# Redesigning a minibinder for a bacterial 4'-phosphopantetheinyl transferase

The target is a bacterial 4'-phosphopantetheinyl transferase superfamily protein.

Target sequence: MILWQQQASAPLAEALETLARHPELLHPDEIFASDGKARPGPSLAVRGLAKPLLVEALAGQGIELAACQISILPFNAPPEVRLPLALPPGLALHISLSHSGQRVLCLVVLEGRD

Starting binder: MKKKKITLEIDPVADDKVFLAILDEDDNLLAMGLAILNEDGTFTAVGDSNLKEEDLKLVEEVYKKYV

Co-folded model of the target and the binder:
């Protein structure tokens, strides 16, 4: 059962500018790759776009986290939301990130499972 | 009025759920949202999605060309 859902889209340039003005949207593990590789700008920008949605989804469940406490990893494989706490049993948090043309797009779904 | 060329994005979310997005030739977002990919190759919009019946039929028409 879908408990909460939102999607967002922005021009890539706008998303990059927002991220530059609000670096606190990113978790340290999203900023600093363990292998030292630079992370692609569009991949960072779409994560910045998704963070407010994740914060809002969790806040609706009484879970207060700042965007920088949430990480969306890995970068080179299907992304997963990683939190500093376990979700209550029966909750699943899903994310989809996309870069198409000159836009970034994301979807956040909070699902109730029995 | 004639349909423009479109770009279709279909991204997995979980289980049978996909994130659909439809963009025009100029990268304007025409529609996006969450859908179920049914076993017969049709799509069902779910949740709070900005997907109309005609959007889903367009996606289905394009999707069939890849299968």
């Amino acid at each position: 059962m879908i408990l909460w859902q939102q999607q967002a889209s922005a021009p890539l340039a706008e998303a990059l500018e927002t991220l530059a003005r609000h670096p606190e949207l990113l978790h340290p593990d999203e900023i600093f790759a363990s292998d030292g590789k630079a992370r692609p700008g569009p991949s960072l920008a779409v994560r910045g776009l998704a963070k407010p949605l994740l914060v809002e989804a969790l806040a609706g469940q009484g879970i207060e986290l700042a965007a920088c406490q949430i990480s969306i990893l890995p970068f080179n494989a299907p992304p997963e939301v990683r939190l500093p706490l376990a979700l209550p049993p029966g909750l699943a948090l899903h994310i989809s990130l996309s870069h198409s043309g000159q836009r970034v797009l994301c979807l956040v779904v909070l699902e109730g499972r029995d | 009025m004639k349909k423009k060329k479109i770009t279709l994005e279909i991204d997995p979310v979980a289980d049978d759920k996909v994130f659909l997005a439809i963009l025009d030739e100029d990268d304007n977002l025409l529609a996006m949202g969450l859908a179920i990919l049914n076993e017969d190759g049709t799509f069902t919009a779910v949740g709070d999605s900005n997907l109309k019946e005609e959007d889903l039929k367009l996606v289905e028409e394009v999707y069939k060309k890849y299968v």

All structures and changes in binding described here are predicted, not measured.

## The binder's strands and loops

Should we prioritize D11A with G33S over the starting binder, our first reference? The binder's strand residue Asp11 hydrogen-bonds to target Ser98, while Gly33 grazes target Gln7. No, predicted binding falls sharply, and no reliable complex emerges. Alanine cannot make that hydrogen bond, but either replacement could be responsible.

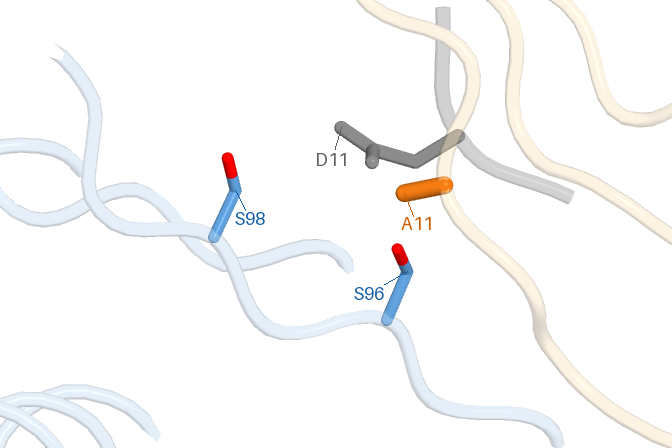
D11A beside Ser96 and Ser98, with the old side chain gray, the new one orange and target residues blue. The close-ups each come from a single predicted structure, whose polar contacts are dashed; the text goes by what most predictions agree on, which may be fewer bonds.

What is the impact of F19L, L29I, L34R and G47P? On neighboring binder strands, Phe19 packs against target Gln7, Ser96, Leu105, Cys106 and Leu107, and Leu34 against target Gln5, Leu107 and Val109. Loop residues Leu29 and Gly47 make only glancing contact. Modelled binding drops steeply. Arginine's charge may be unwelcome on this largely hydrophobic patch.

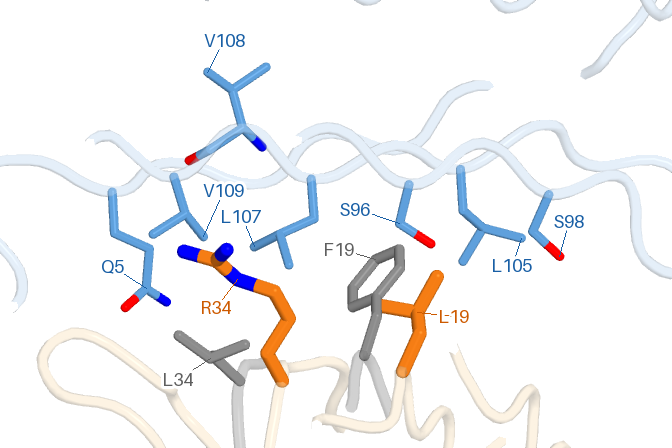
F19L and L34R overlaid on the reference pose, near target Leu105, Leu107 and Val109.

Is D15T deleterious? The binder's loop residue Asp15 forms a salt bridge with target Arg113, though it also lies near the like-charged Glu111. Yes, severely so in the prediction. Neutral threonine cannot keep the bridge, which apparently matters more than relieving the repulsion.

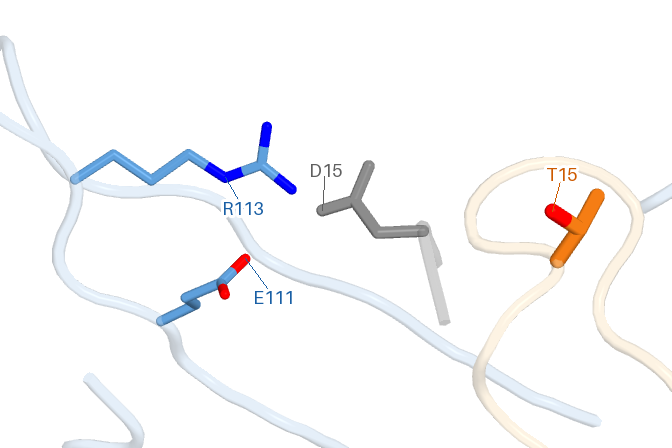
D15T overlaid on the reference pose, near target Glu111 and Arg113.

Is a mutant with D11H, A14E, M32A and G47A worth making? Asp11 bonds to target Ser98, Ala14 rests on target His94, Met32 covers target Gln7, Ala8 and Ser9, and Gly47 hardly touches. No, expected binding falls a long way. Trimming methionine may sacrifice packing, although no replacement is isolated.

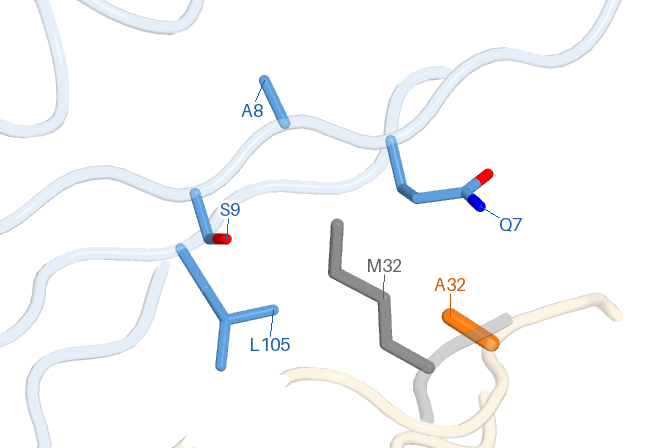
M32A near target Gln7, Ala8, Ser9 and Leu105.

How do F19T and D48S affect binding? Phe19 covers the target patch around Leu107, and the backbone of binder loop residue Asp48 hydrogen-bonds to target Gln5 and Gln7. Predicted strength decreases greatly, with no dependable pose. Small, polar threonine probably covers that patch poorly.

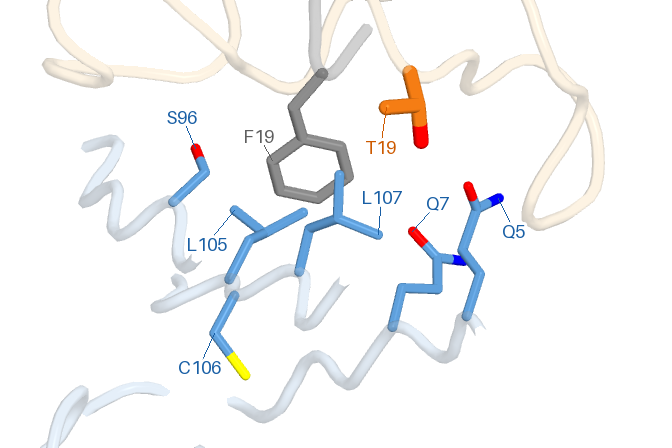
F19T near target Gln7, Ser96, Leu105, Cys106 and Leu107.

Is combining D11S, K17Y, D48K and S49G harmful? Asp11 bonds to target Ser98, and both Asp48 and Ser49 to target Gln5. Lys17 packs on target Ile2 and pairs with target Glu111. No, it is predicted to be advantageous, and this mutant becomes the reference.

Lys48 keeps the backbone bonds to target Gln5 and Gln7, while Ser11, Tyr17 and Gly49 touch only lightly. Binder Val46 loses its packing on target Ile2, but Pro12 gains a backbone hydrogen bond to target Ser96. A better backbone fit may outweigh the lost contacts, though no single replacement can take the credit.

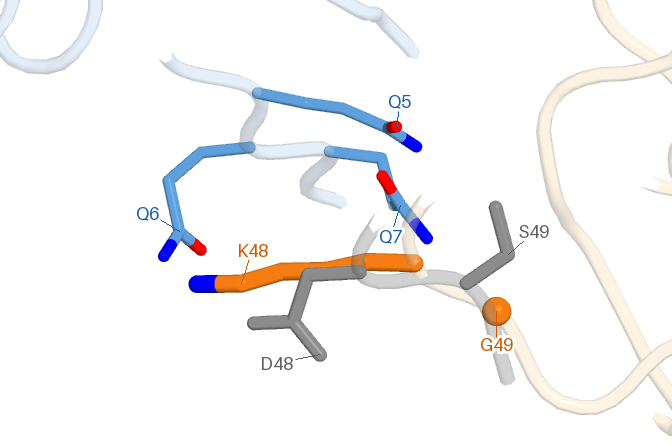
D48K and S49G beside target Gln5, Gln6 and Gln7.

## Around the target's hydrophobic patch

Should L23I, L34F, V46I and K48Y go on the shortlist? Binder Leu23 packs on target Arg103, and Leu34 on target Ile2, Gln5, Leu107 and Val109. Val46 skims the surface, and Lys48 supplies backbone bonds. No, computed binding falls heavily. The new aromatic rings might crowd the area around target Gln5.

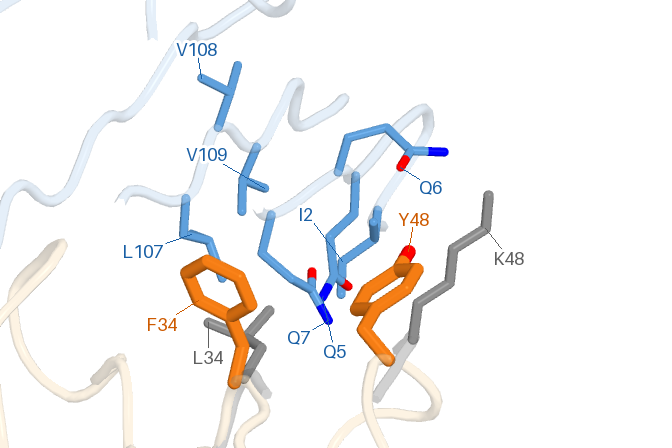
L34F and K48Y overlaid on the reference pose, near target Ile2, Gln5, Gln7 and Leu107.

What does F19M do alone? The binder's phenylalanine spans target Gln7, Ser96 and Leu105 through Leu107. Predicted binding strength increases, and Met19 is carried forward.

Methionine packs on target Ser96, Cys106 and Leu107. Binder Ser11 now hydrogen-bonds to target Ser96, and Met32 trades target Ser9 for Leu105. A flexible hydrophobic chain may let its neighbors settle better than a rigid ring does.

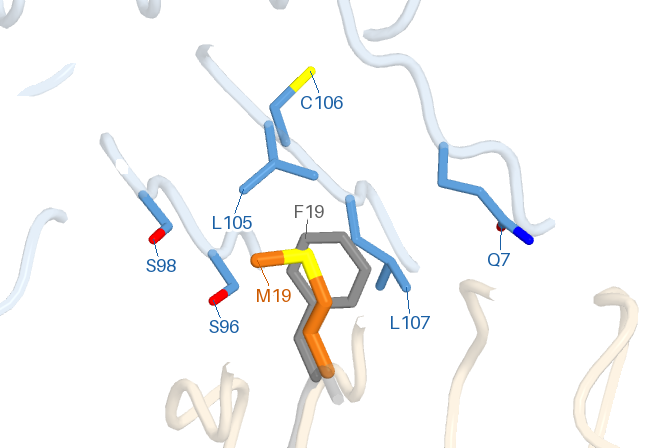
F19M among target Gln7, Ser96, Leu105, Cys106 and Leu107.

Does E9Y hurt binding? Glu9, on the binder's first strand, packs against target Ser98 and hydrogen-bonds to it. Yes, the model finds it deleterious. Tyrosine bonds to target Ser100 instead and reaches Leu105, while binder Asp27 loses its packing on target Gln102. The added surface seems not to repay those losses.

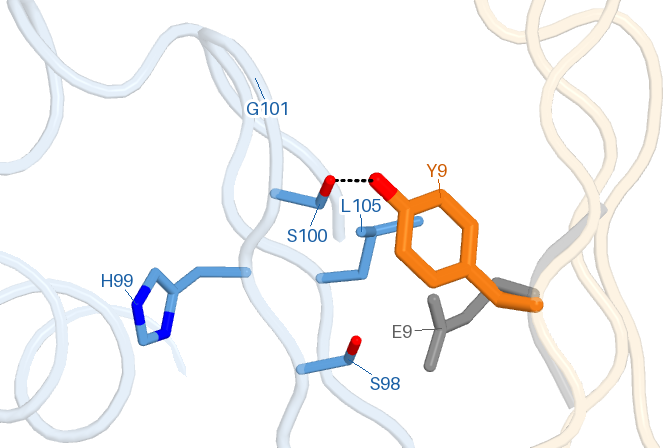
E9Y near target Ser98, Ser100 and Leu105.

Do D27K, M32F, G33Q and G47R deserve priority? Binder Asp27 hydrogen-bonds to the backbone of target Gln102, Met32 packs on target Gln7, Leu105 and Cys106, and both glycines barely reach the target. No, binding is expected to be far weaker. Charge reversal and added bulk are both plausible causes.

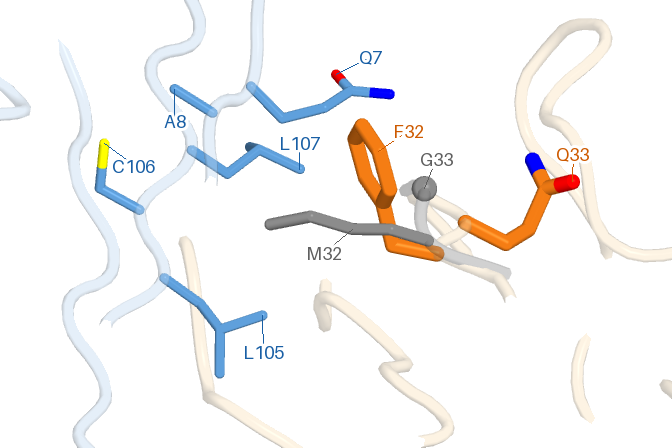
M32F and G33Q overlaid on the reference pose, near target Gln7, Leu105 and Leu107.

## The contacts near target Arg103

What is the effect of I6L with L23I? Binder Ile6 has no lasting target contact, and Leu23, on the second strand, packs on target Arg103. Modelled binding strengthens, making this the reference. Leu6 still has no steady contact, while Ile23 adds target Ser100 and Leu105. Isoleucine's branching suits strands and may fit better here, though Leu6 could help indirectly.

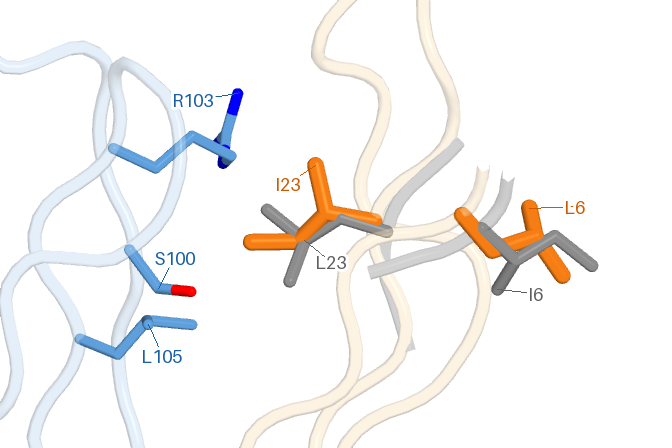
L23I and I6L, with target Ser100, Arg103 and Leu105.

Are A14Q and M32W detrimental together? Binder Ala14 sits against target His94, and Met32 against target Gln7, Ala8 and Leu105. Yes, strongly so in the prediction, which finds no convincing pose. Either larger side chain may exceed the space available.

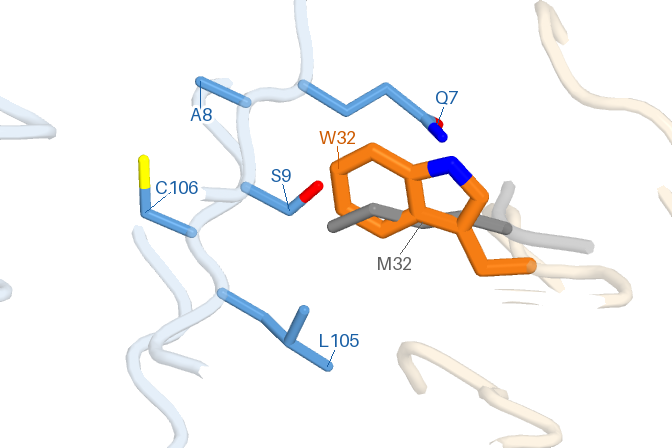
M32W near target Gln7, Ala8, Ser9 and Leu105.

Should we favor L29M? The binder's Leu29 packs on target Arg103 from a loop. There is no particular reason to: predicted binding is about the same, and the reference stays. Methionine also reaches target Ser9 and Leu105, as binder Glu9 picks up Leu105, but these extra contacts bring no clear benefit.

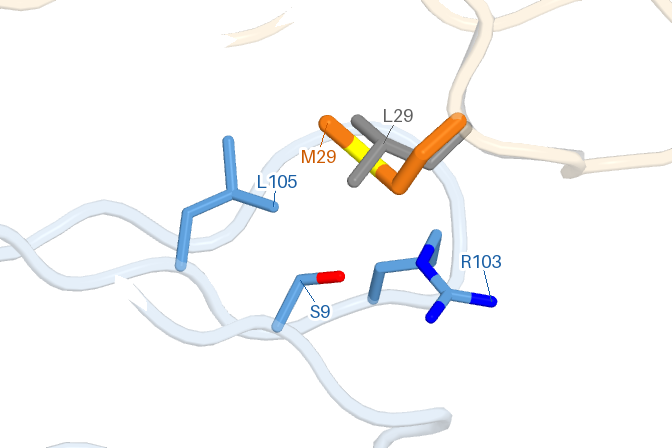
L29M near target Ser9, Arg103 and Leu105.

How does binding respond to I23F, L29F, L34A and K48G? Binder Ile23 and Leu29 share target Arg103, while Leu34 and Lys48 both pack on target Gln5. Computed strength decreases dramatically. The mutant may overfill the first site while hollowing out the second.

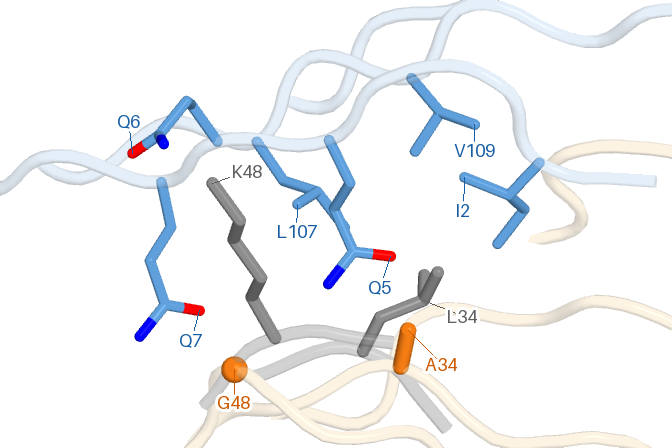
L34A and K48G near target Ile2, Gln5, Leu107 and Val109.

## The polar rim and the sheet beside it

Is E9F with D27R damaging? Binder Glu9 hydrogen-bonds to target Ser98, and Asp27 to the backbone of target Gln102. Yes, predicted binding weakens. Phe9 packs on target Ser98, Ser100 and Leu105, and Arg27 keeps a backbone bond to target Arg103, but both original bonds vanish. Binder Ile23 also leaves target Ser100. Those losses probably outweigh a new bond from binder Ser11 to target Leu97's backbone.

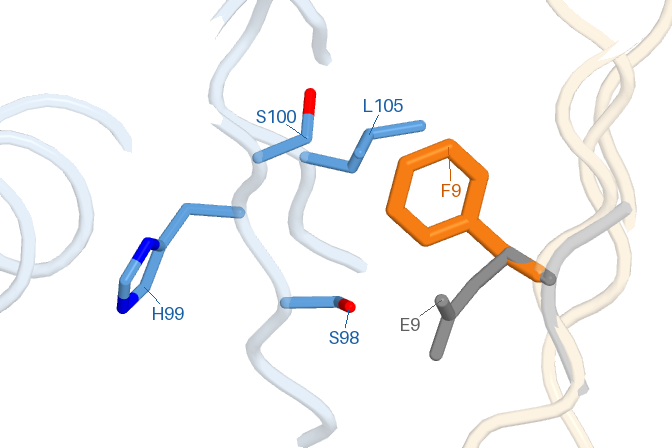
E9F near target Ser98, Ser100 and Leu105.

Would L29F with L34M be a good pick? Binder Leu29 touches target Arg103, and Leu34 nestles among target Ile2, Gln5, Leu107 and Val109. No, expected binding falls drastically. Both positions stay hydrophobic, so shape may be the problem, but there is no trustworthy pose to check.

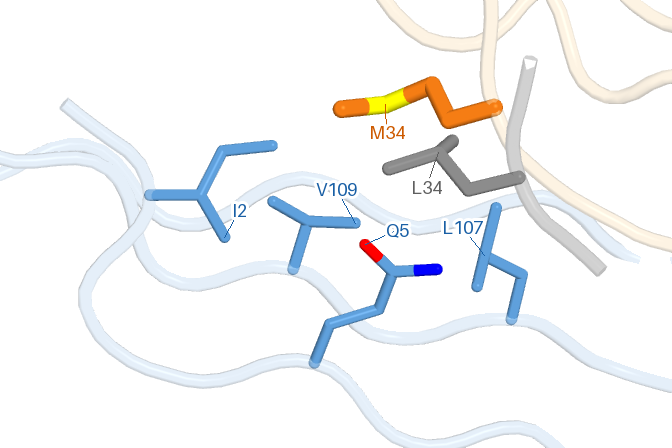
L34M near target Ile2, Gln5, Leu107 and Val109.

What follows from T7D, E9S, V13A and K48Y? Binder Thr7 brushes target Ser100, Glu9 bonds to target Ser98, Val13 packs on target Leu107, and Lys48 lies along target Gln5 and Gln7. Predicted strength decreases markedly. Shortening positions 9 and 13 may loosen the first strand's grip, though the other replacements could contribute.

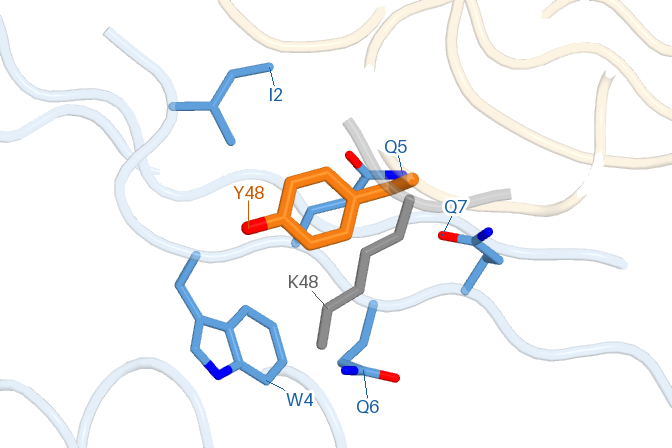
K48Y overlaid on the reference pose, near target Gln5, Gln6 and Gln7.

Is A21M deleterious? Ala21, on the binder's second strand, only just meets target Leu105. Yes, the modelled loss is large, and no credible complex remains. Light contact need not mean spare room: methionine probably cannot fit between the two proteins here.

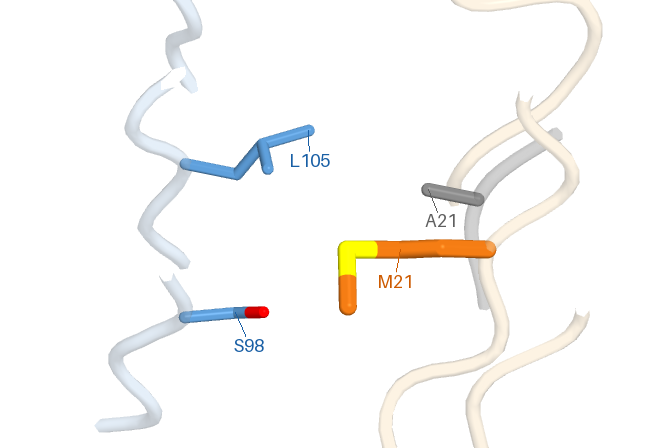
A21M near target Ser98 and Leu105.

## What this target favors

The best design carries I6L, D11S, K17Y, F19M, L23I, D48K and S49G, and is predicted to bind far better than the start, with a confidently modelled interface.

Final binder: MKKKKLTLEISPVADDYVMLAIIDEDDNLLAMGLAILNEDGTFTAVGKGNLKEEDLKLVEEVYKKYV

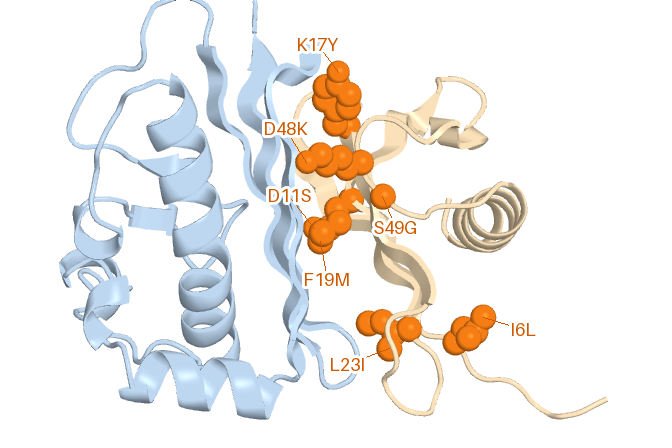
The final complex, with the target pale blue, the binder pale orange and changed side chains as orange spheres.

The predictions favor a closely fitted hydrophobic center over target Leu105, Leu107 and Val109, built from binder Val13, Met19, Ile23, Met32 and Leu34, with small Ala21 beside them. Flexible methionine at 19 and small size at 21 each have support from a single replacement.

Around that center, they favor an acidic Asp15 facing target Arg113, and hydrogen bonds from binder Glu9 to target Ser98, Ser11 and Pro12 to target Ser96, and Asp27 to target Gln102. Binder position 48 holds target Gln5 and Gln7 through its backbone, and position 29 accepts leucine or methionine.

The predictions argue against removing the charge at binder position 15, enlarging 21 or placing an aromatic ring at 9. Rings at 29, 32 and 48, and departures from Leu34, also fare poorly, although they appear only alongside other replacements.